# Questions at a Sigma Factor Surface: A Minibinder, One Mutant at a Time

## The target and its site

What is the target? It is an RNA polymerase sigma factor of the sigma-70 family, or perhaps one domain of it. Such proteins help RNA polymerase recognize promoters.

Target sequence: MTLKELFSMQADLNKLKSLSMELANLEEFNPYRNNVITDMPKGGQGKDVTAWYIEEKERLRGKIKTYEEKLRRDRAKVEAFIAAAPHPESEIIRYRVINDLSWDDIGAIVGYSRSWVSKVFYRYIKKTEKTESSLDSRARV

Where does the binder sit? The starting design is a 77-residue minibinder whose third and fourth helices face the target. Below them lie nonpolar target residues such as Leu13, Leu71 and Leu101, mixed with charged ones: Arg75 and Arg94 are positive, Glu68, Glu91 and Asp105 negative.

Starting design: ESVVAKVLKALAESPAGEVSSELVKAIKKALKESGMSSRELARRVLEELDALEESSEESDIINAQFAQKKFIRALRQ

The two are predicted to dock like this:
């Protein structure tokens, strides 16, 4: 797996946090409650604003559902990669990629320096990328 | 699982944001009563939060992610 693929779960989580914030902000500026026109289109304001609000909420909820499903798929790939890794790499990779802990936090938990844990992580990822790339090239004649 | 469950309860009851003294006290009490190392307690608590996150909807997933970071900050104190 590449570093980009390993961190795709955290990218999905960041997108979910952003979408959740957008939805919360939209609900705070509810036109029925606040009677305030913000980034909304101008025109038949009462009815058009209501229709826009409902449609925008449904759009955001749809995106959230999409990213929840993507997160589950991306996590499954990362879990499989961790399961194949030996100790201590599997523990370090889990804490960094699944739990999003800093190198300092990981070092404190496992009892090693932040430098040591980061070196173990990057060395293993680089090693497995080269092995996977060589195997995947078998389709070339 | 009374020790890990007590930590998870204290974590869920702690206010959002900064690490409370009540959470730190609960973690220190759990370590003392159980005899676990900090590494073992961290492993078991994070394992439970990972399982919760995997089976949850968006808001619970985000809350579990915040809980993990708060727990580790509290454990390090």
């Amino acid at each position: 797996m590449t570093l980009k693929e390993l961190f795709s779960m955290q990218a999905d989580l960041n997108k979910l946090k952003s979408l959740s914030m957008e939805l919360a902000n939209l609900e705070e500026f509810n036109p029925y409650r606040n009677n305030v026109i913000t980034d909304m289109p101008k025109g038949g304001q009462g009815k058009d604003v209501t229709a826009w609000y409902i449609e925008e909420k449904e759009r955001l909820r749809g995106k959230i559902k999409t990213y929840e499903e993507k997160l589950r798929r991306d996590r499954a790939k990362v879990e499989a990669f961790i399961a194949a890794a030996p100790h201590p790499e599997s523990e370090i990779i889990r804490y960094r990629v699944i739990n999003d802990l800093s190198w300092d936090d990981i070092g404190a938990i496992v009892g090693y320096s932040r430098s040591w844990v980061s070196k173990v992580f990057y060395r293993y990822i680089k090693k497995t990328e080269k092995t996977e790339s060589s195997l995947d090239s078998r389709a070339r004649v | 699982e009374s020790v890990v469950a007590k930590v998870l309860k204290a974590l869920a009851e702690s206010p959002a944001g900064e690490v409370s003294s009540e959470l730190v006290k609960a973690i220190k009490k759990a370590l003392k009563e159980s005899g676990m190392s900090s590494r073992e307690l961290a492993r078991r608590v994070l394992e439970e939060l990972d399982a919760l996150e995997e089976s949850s909807e968006e808001s619970d997933i985000i809350n579990a992610q915040f809980a993990q970071k708060k727990f580790i900050r509290a454990l390090r104190q």

Structures and binding effects alike are calculated here, never measured. Whether any of these designs truly binds is unknown. Each mutant is compared with the best design so far, which at first is the starting design.

## Helix 1, then the face of helices 3 and 4

What does glycine in place of Ala5 do? This binder residue lies in helix 1 and has no steady contact with the target.

Prediction: the effect is neutral, and the best design so far stays as it is. Gly5 touches nothing on the target either, which probably explains why so small a change goes unnoticed.

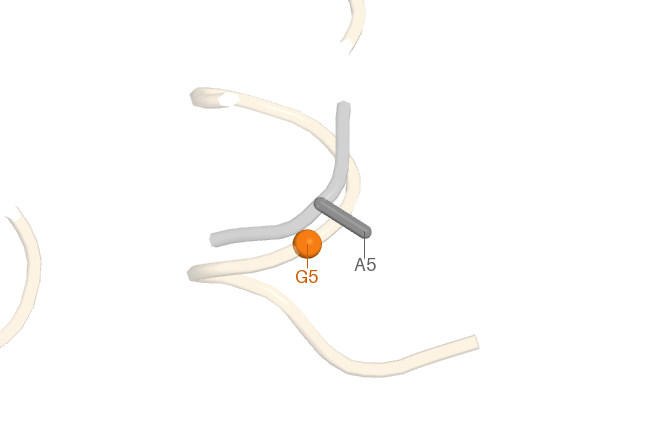
Glycine in place of Ala5, with the old side chain gray and the new one orange; no target residue, which would be blue, is close enough to be drawn. In every panel, a dashed line is a polar contact in that particular model; a bond that most other predictions lack is treated as absent in the text.

What if arginine stands in place of Lys69? In helix 4, Lys69 packs against the target's Asp100, forms a salt bridge with it and hydrogen-bonds to its backbone.

Prediction: this mutant is far less likely to bind, by the model, and is not kept. No trustworthy placement emerges, so its contacts cannot be read. Since both side chains are positive, charge alone is unlikely to be the reason; arginine's larger head group may fit less well.

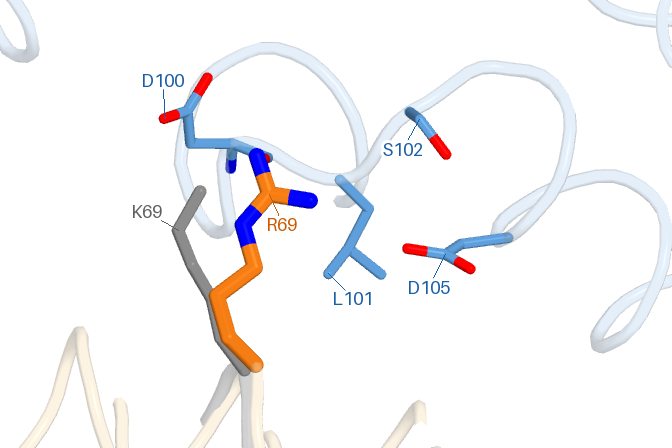
Arginine in place of Lys69, near target residues Asp100, Leu101, Ser102 and Asp105.

How does a triple mutant fare, with glutamate in place of Asp50, serine in place of Ile61 and tyrosine in place of Ile62? Asp50, in helix 3, forms a salt bridge with the target's Arg94, a hydrogen bond with Asn99 and, through its own backbone, one with Arg75. In helix 4, Ile61 packs on Leu71 and Ile62 on Lys17.

Prediction: affinity falls steeply, and the changes are dropped. The model finds no reliable pose. Losing nonpolar surface at position 61 may contribute, but the three changes cannot be separated.

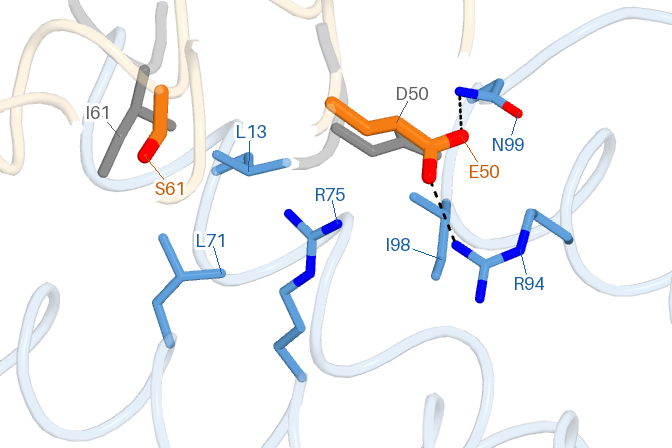
Glutamate in place of Asp50 and serine in place of Ile61, near target residues Leu13, Leu71, Arg75, Arg94, Ile98 and Asn99.

What does aspartate in place of Ile62 do by itself? The isoleucine rests against the target's Lys17.

Prediction: the mutant is inferior by the score, and Ile62 stays. Asp62 makes only slight contact with Lys17, despite their opposite charges. Nearby, Ile61 moves from Leu71 to Leu13, while Glu58 loses its packing on Ile64 and its backbone hydrogen bond to Glu68. A likely reason is that a charged side chain cannot replace the nonpolar contact.

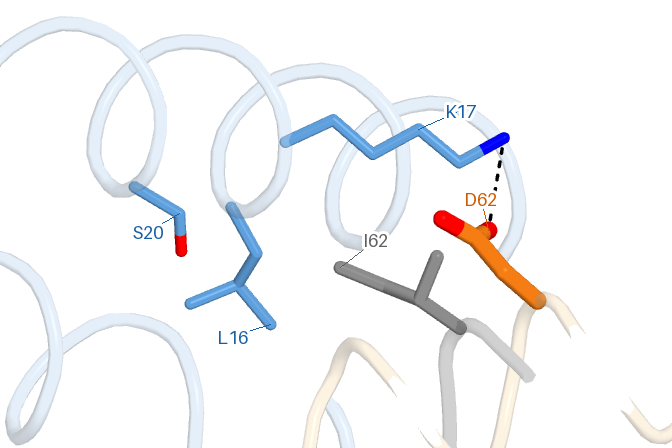
Aspartate in place of Ile62, near target residues Leu16, Lys17 and Ser20.

And serine in place of Arg76? Near the end of helix 4, this arginine packs on the target's Asp105 and Ala108 and forms a salt bridge with Asp105.

Prediction: the effect is strongly negative, so Arg76 remains. The placement is too uncertain to show what Ser76 touches. Serine is short and uncharged, so loss of the salt bridge is a plausible cause.

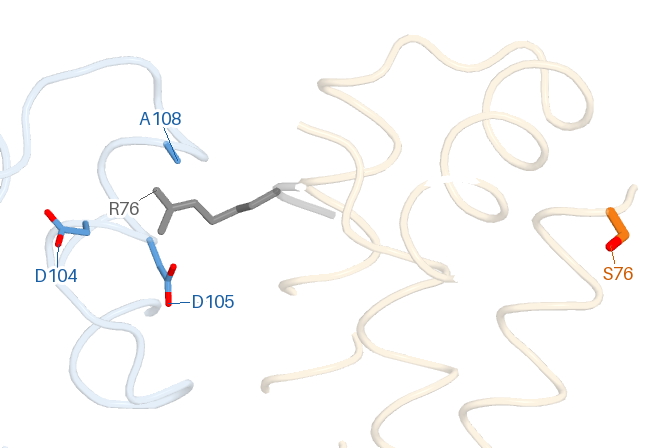
Serine in place of Arg76, laid onto the earlier design's pose, near target residues Asp104, Asp105 and Ala108.

## Helix 3 and its charged neighbors

What does lysine in place of Ser38 change? The serine sits in helix 3 without a steady target contact.

Prediction: this mutant is more likely to bind, by the model, and becomes the best design so far. Lys38 has no steady contact of its own, although Glu58 now also packs on the target's Ser20. The contacts do not really explain the gain.

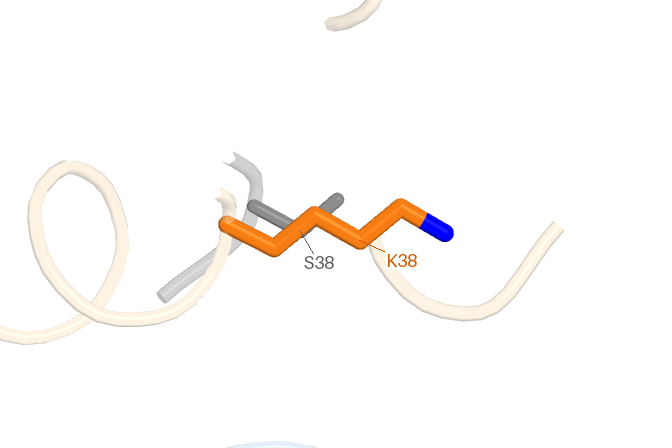
Lysine in place of Ser38; no target residue is close enough to be drawn.

What about glutamine in place of the neighboring Arg39? In the best design so far, this arginine forms a salt bridge with the target's Glu91, hydrogen-bonds to His87 and to the backbone of Val110, and packs on Ile109 and Val110.

Prediction: affinity drops sharply, and Arg39 is retained. Gln39 keeps a hydrogen bond to Glu91 and packing on Ile109, while Glu58 loses its contacts with Ser20. The missing positive charge opposite Glu91 probably matters.

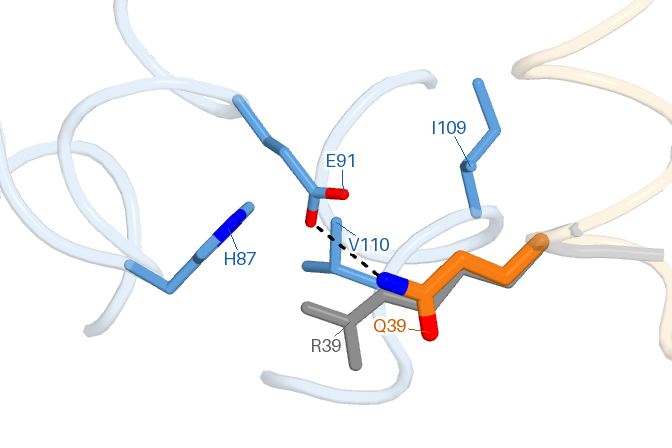
Glutamine in place of Arg39, near target residues His87, Glu91, Ile109 and Val110.

Can glutamine stand in place of Asp50? The aspartate holds its salt bridge with the target's Arg94, its hydrogen bond with Asn99 and its backbone hydrogen bond to Arg75.

Prediction: the mutant is far inferior by the score and goes no further. Gln50 keeps only a hydrogen bond to Arg94, and Glu58 loses contacts with Ser20, Ile64 and Glu68. In this pose, an uncharged side chain gives up the salt bridge, a likely part of the loss.

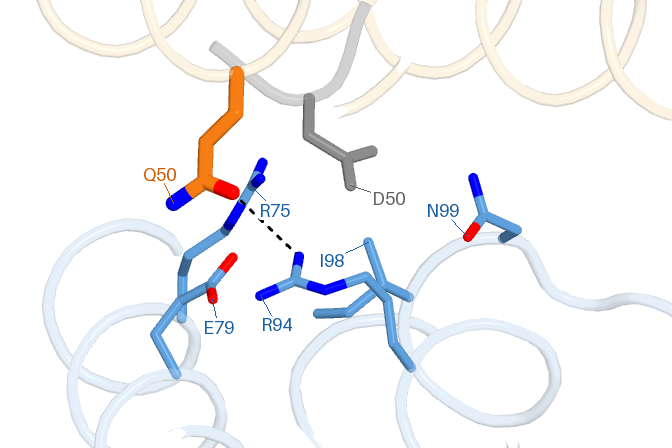
Glutamine in place of Asp50, near target residues Arg75, Glu79, Arg94, Ile98 and Asn99.

What happens with phenylalanine in place of Leu46, histidine in place of Lys69 and phenylalanine in place of Ile72? Leu46 packs on the target's Tyr95. Lys69 packs on Asp100 and forms a salt bridge with it, and Ile72 packs on Leu101, Asp105 and Ile109.

Prediction: binding is much less likely, by the model, and all three changes are discarded. No dependable pose remains. Two bulkier aromatic rings may crowd the interface, but no single change can be blamed.

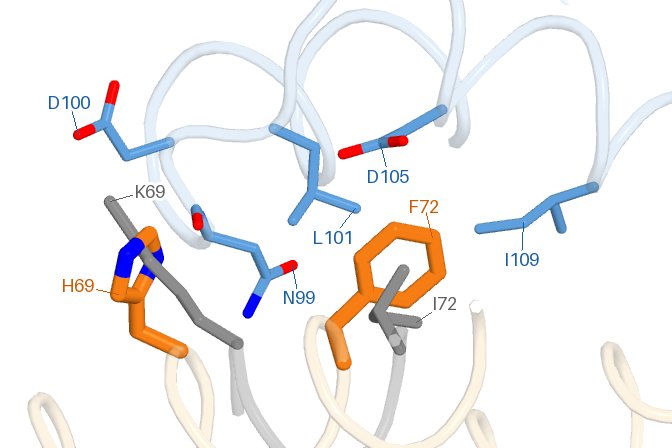
Phenylalanine in place of Ile72 and histidine in place of Lys69, near target residues Asn99, Asp100, Leu101, Asp105 and Ile109.

## Around the start of helix 4

What does threonine in place of Glu58 do? Glu58 packs on the target's Leu16, Ser20, Ile64 and Glu68, hydrogen-bonds to Ser20 and, through its backbone, to Glu68. Its negative charge also lies close to that of Glu68.

Prediction: affinity rises, and Thr58 is carried forward in the new best design so far. It packs on Leu16, keeps the backbone hydrogen bond to Glu68 and adds one from its side chain. Gln65 also gains a hydrogen bond to the backbone of Ile98. Relief of the repulsion between two negative charges is a reasonable explanation.

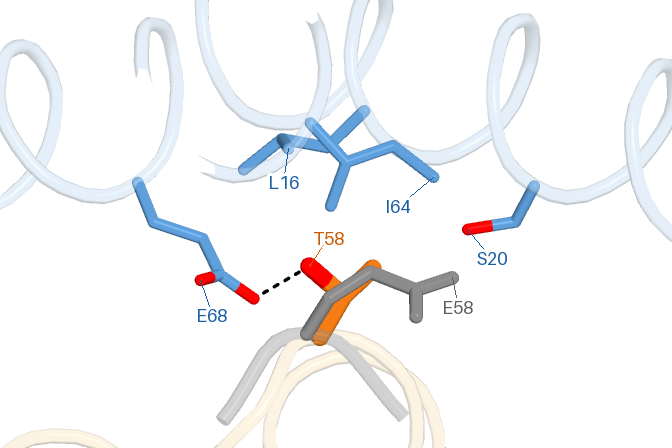
Threonine in place of Glu58, near target residues Leu16, Ser20, Ile64 and Glu68.

How does the design take aspartate in place of Glu54, arginine in place of Lys69 and methionine in place of Arg76? Glu54 packs on the target's Arg75 and forms a salt bridge with it, though near the like-charged Glu79. Lys69 pairs with Asp100, and Arg76 with Asp105 while also packing on Ala108.

Prediction: the effect is strongly negative, and none of the changes is adopted. Asp54 just grazes Arg72, Arg69 keeps the salt bridge with Asp100, and Met76 packs on Ala108. Two salt bridges are gone, a likely cost, but the shares of the three changes remain unknown.

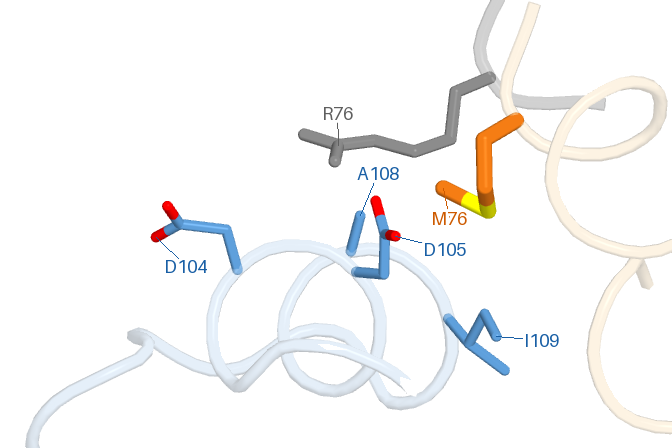
Methionine in place of Arg76, near target residues Asp104, Asp105, Ala108 and Ile109.

Is valine in place of Ile61 a neutral swap? The isoleucine packs on the target's Leu13.

Prediction: no, the mutant is inferior by the score, and Ile61 stays. Val61 still packs on Leu13, so the listed contacts do not account for the loss. Valine's smaller nonpolar surface may be the reason.

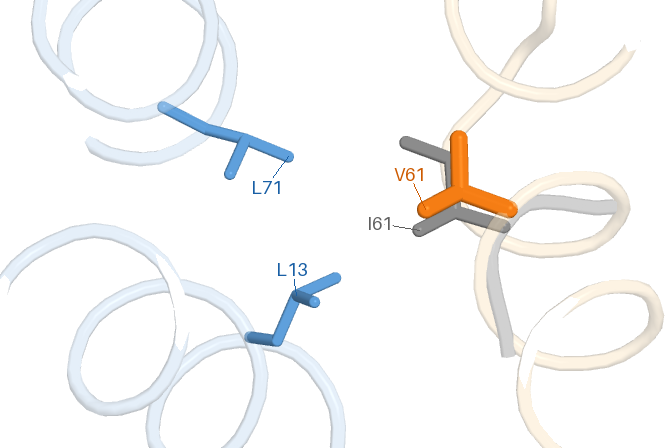
Valine in place of Ile61, near target residues Leu13 and Leu71.

Does glutamine in place of Arg39 behave differently now that Thr58 is present? Arg39 again has its salt bridge with the target's Glu91, its packing on Ile109 and Val110, and its hydrogen bond to the backbone of Val110.

Prediction: affinity falls again, plainly rather than drastically, and Arg39 is kept. Gln39 packs on Ile109 and Val110 but loses both polar contacts. Gln68 gains a hydrogen bond to the backbone of Asn99. The lost charge is again the likeliest cause.

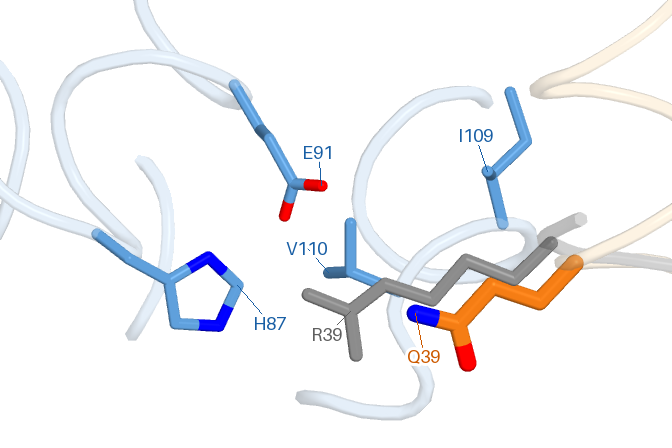
Glutamine in place of Arg39 in the design with Thr58, near target residues His87, Glu91, Ile109 and Val110.

## Across helices 3 and 4

What do lysine in place of Arg39, arginine in place of Asp50 and phenylalanine in place of Gln65 do together? Arg39 and Asp50 hold their salt bridges with the target's Glu91 and Arg94. Gln65 packs on Leu13 and hydrogen-bonds to the backbone of Ile98.

Prediction: the effect is positive, and this triple mutant becomes the best design so far. The binder shifts on the target. Phe65 packs on Met9, Leu13, Leu71 and Arg75, Lys39 has no steady contact, and Arg50 lies near the like-charged Arg94. Thr58, Ile61 and Ile62 gain packing, while Leu46 and Glu54 lose theirs. Phenylalanine's larger nonpolar surface may outweigh the lost polar contacts, but the changes are not tested apart.

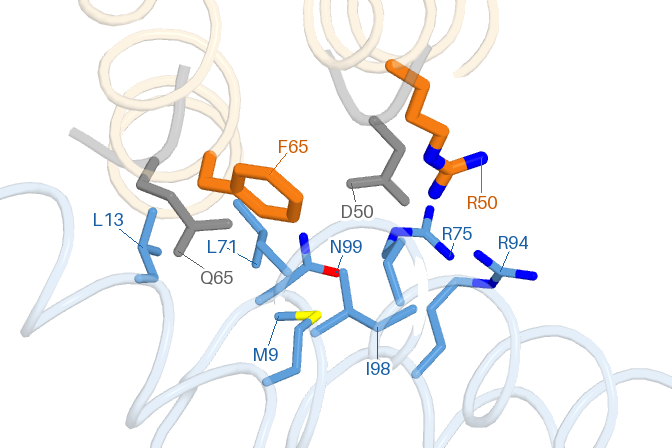
Phenylalanine in place of Gln65 and arginine in place of Asp50, near target residues Met9, Leu13, Leu71, Arg75, Arg94, Ile98 and Asn99.

In this shifted pose, what does aspartate in place of Ile62 do? The isoleucine now packs on the target's Leu16 as well as Lys17.

Prediction: the mutant is far less likely to bind, by the model, and Ile62 stays. Its placement cannot be trusted. As before, a charged side chain is probably a poor substitute for a nonpolar one here.

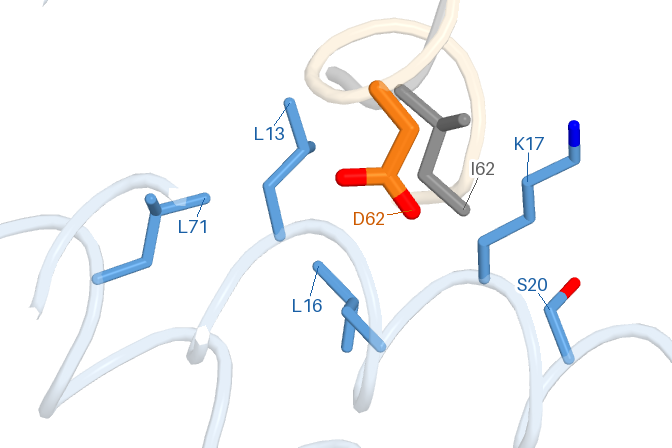
Aspartate in place of Ile62, laid onto the earlier design's pose, near target residues Leu13, Leu16, Lys17, Ser20 and Leu71.

What about glutamine in place of Lys39? The lysine has no steady target contact.

Prediction: affinity falls heavily, and Lys39 remains. Gln39 has no steady contact either, so the contacts offer no explanation. Loss of positive charge is one possibility, in line with the two earlier glutamine mutants.

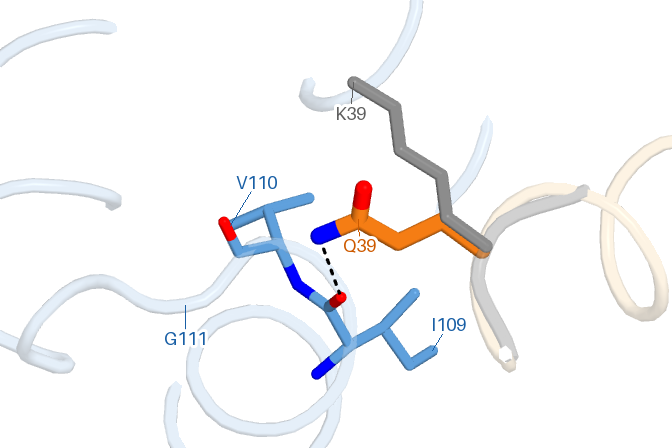
Glutamine in place of Lys39, with the old binder laid onto the new pose, near target residues Ile109, Val110 and Gly111.

And methionine in place of Ile72? This isoleucine packs on the target's Tyr95, Asn99 and Leu101.

Prediction: the mutant is greatly inferior by the score, and Ile72 is kept. Met72 packs on Tyr95, Leu101 and Ile109, but the pose shifts, and Thr58, Ile61 and Phe65 each lose a contact. Both side chains are nonpolar, so the difference may lie in methionine's longer, more flexible shape.

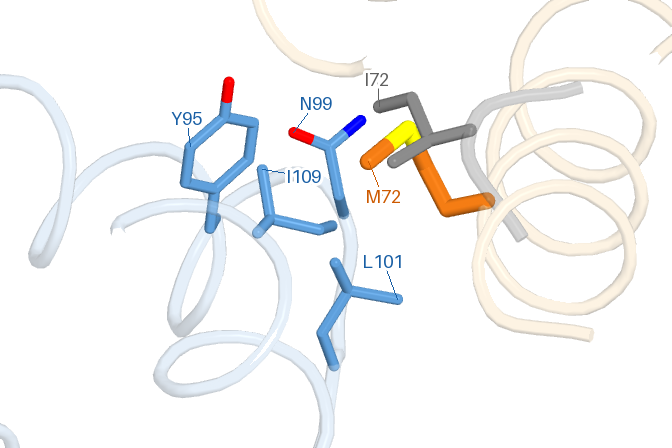
Methionine in place of Ile72, near target residues Tyr95, Asn99, Leu101 and Ile109.

## The whole interface and its lessons

Which design ends as the best? It is the one with Lys38, Lys39, Arg50, Thr58 and Phe65, predicted to be far superior to the starting design, with a confidently modelled interface.

Final design: ESVVAKVLKALAESPAGEVSSELVKAIKKALKESGMSKKELARRVLEELRALEESSETSDIINAFFAQKKFIRALRQ

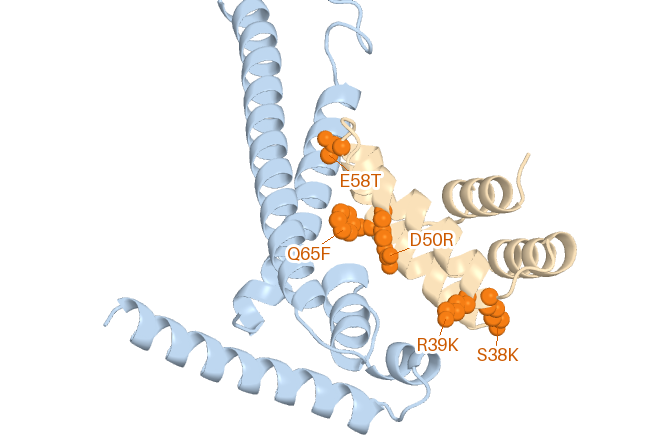
The whole final complex, with the target pale blue, the binder pale orange and the side chains that differ from the start as orange spheres.

What does this target want from a binder? The predictions favor a nonpolar strip along helix 4. Ile61 and Ile62 are best left as isoleucine: valine at 61 and aspartate at 62 both lose. Ile72 is sensitive even to methionine. Phe65 reaches Met9, Leu13 and Leu71, though its benefit is seen only alongside two other changes.

Around that strip, charge needs matching. Lys69 faces Asp100, and arginine does not replace it well. Arg76 is costly to lose in the starting pose; in the final one it packs on Ile109, while Arg73 forms the salt bridge with Asp105. Position 39 favors a positive side chain over glutamine, even where no contact shows why. Near Glu68, threonine at 58 is preferred to another negative charge.

Position 50 calls for caution. Glutamine fails there in the earlier pose, yet arginine appears in the best design despite sitting near Arg94, so its own contribution is unresolved. The gain from Lys38 is also unexplained. What the predictions advise against is a charge within the nonpolar strip, the loss of positive charge at 39, and the assumption that a similar side chain will do the same job.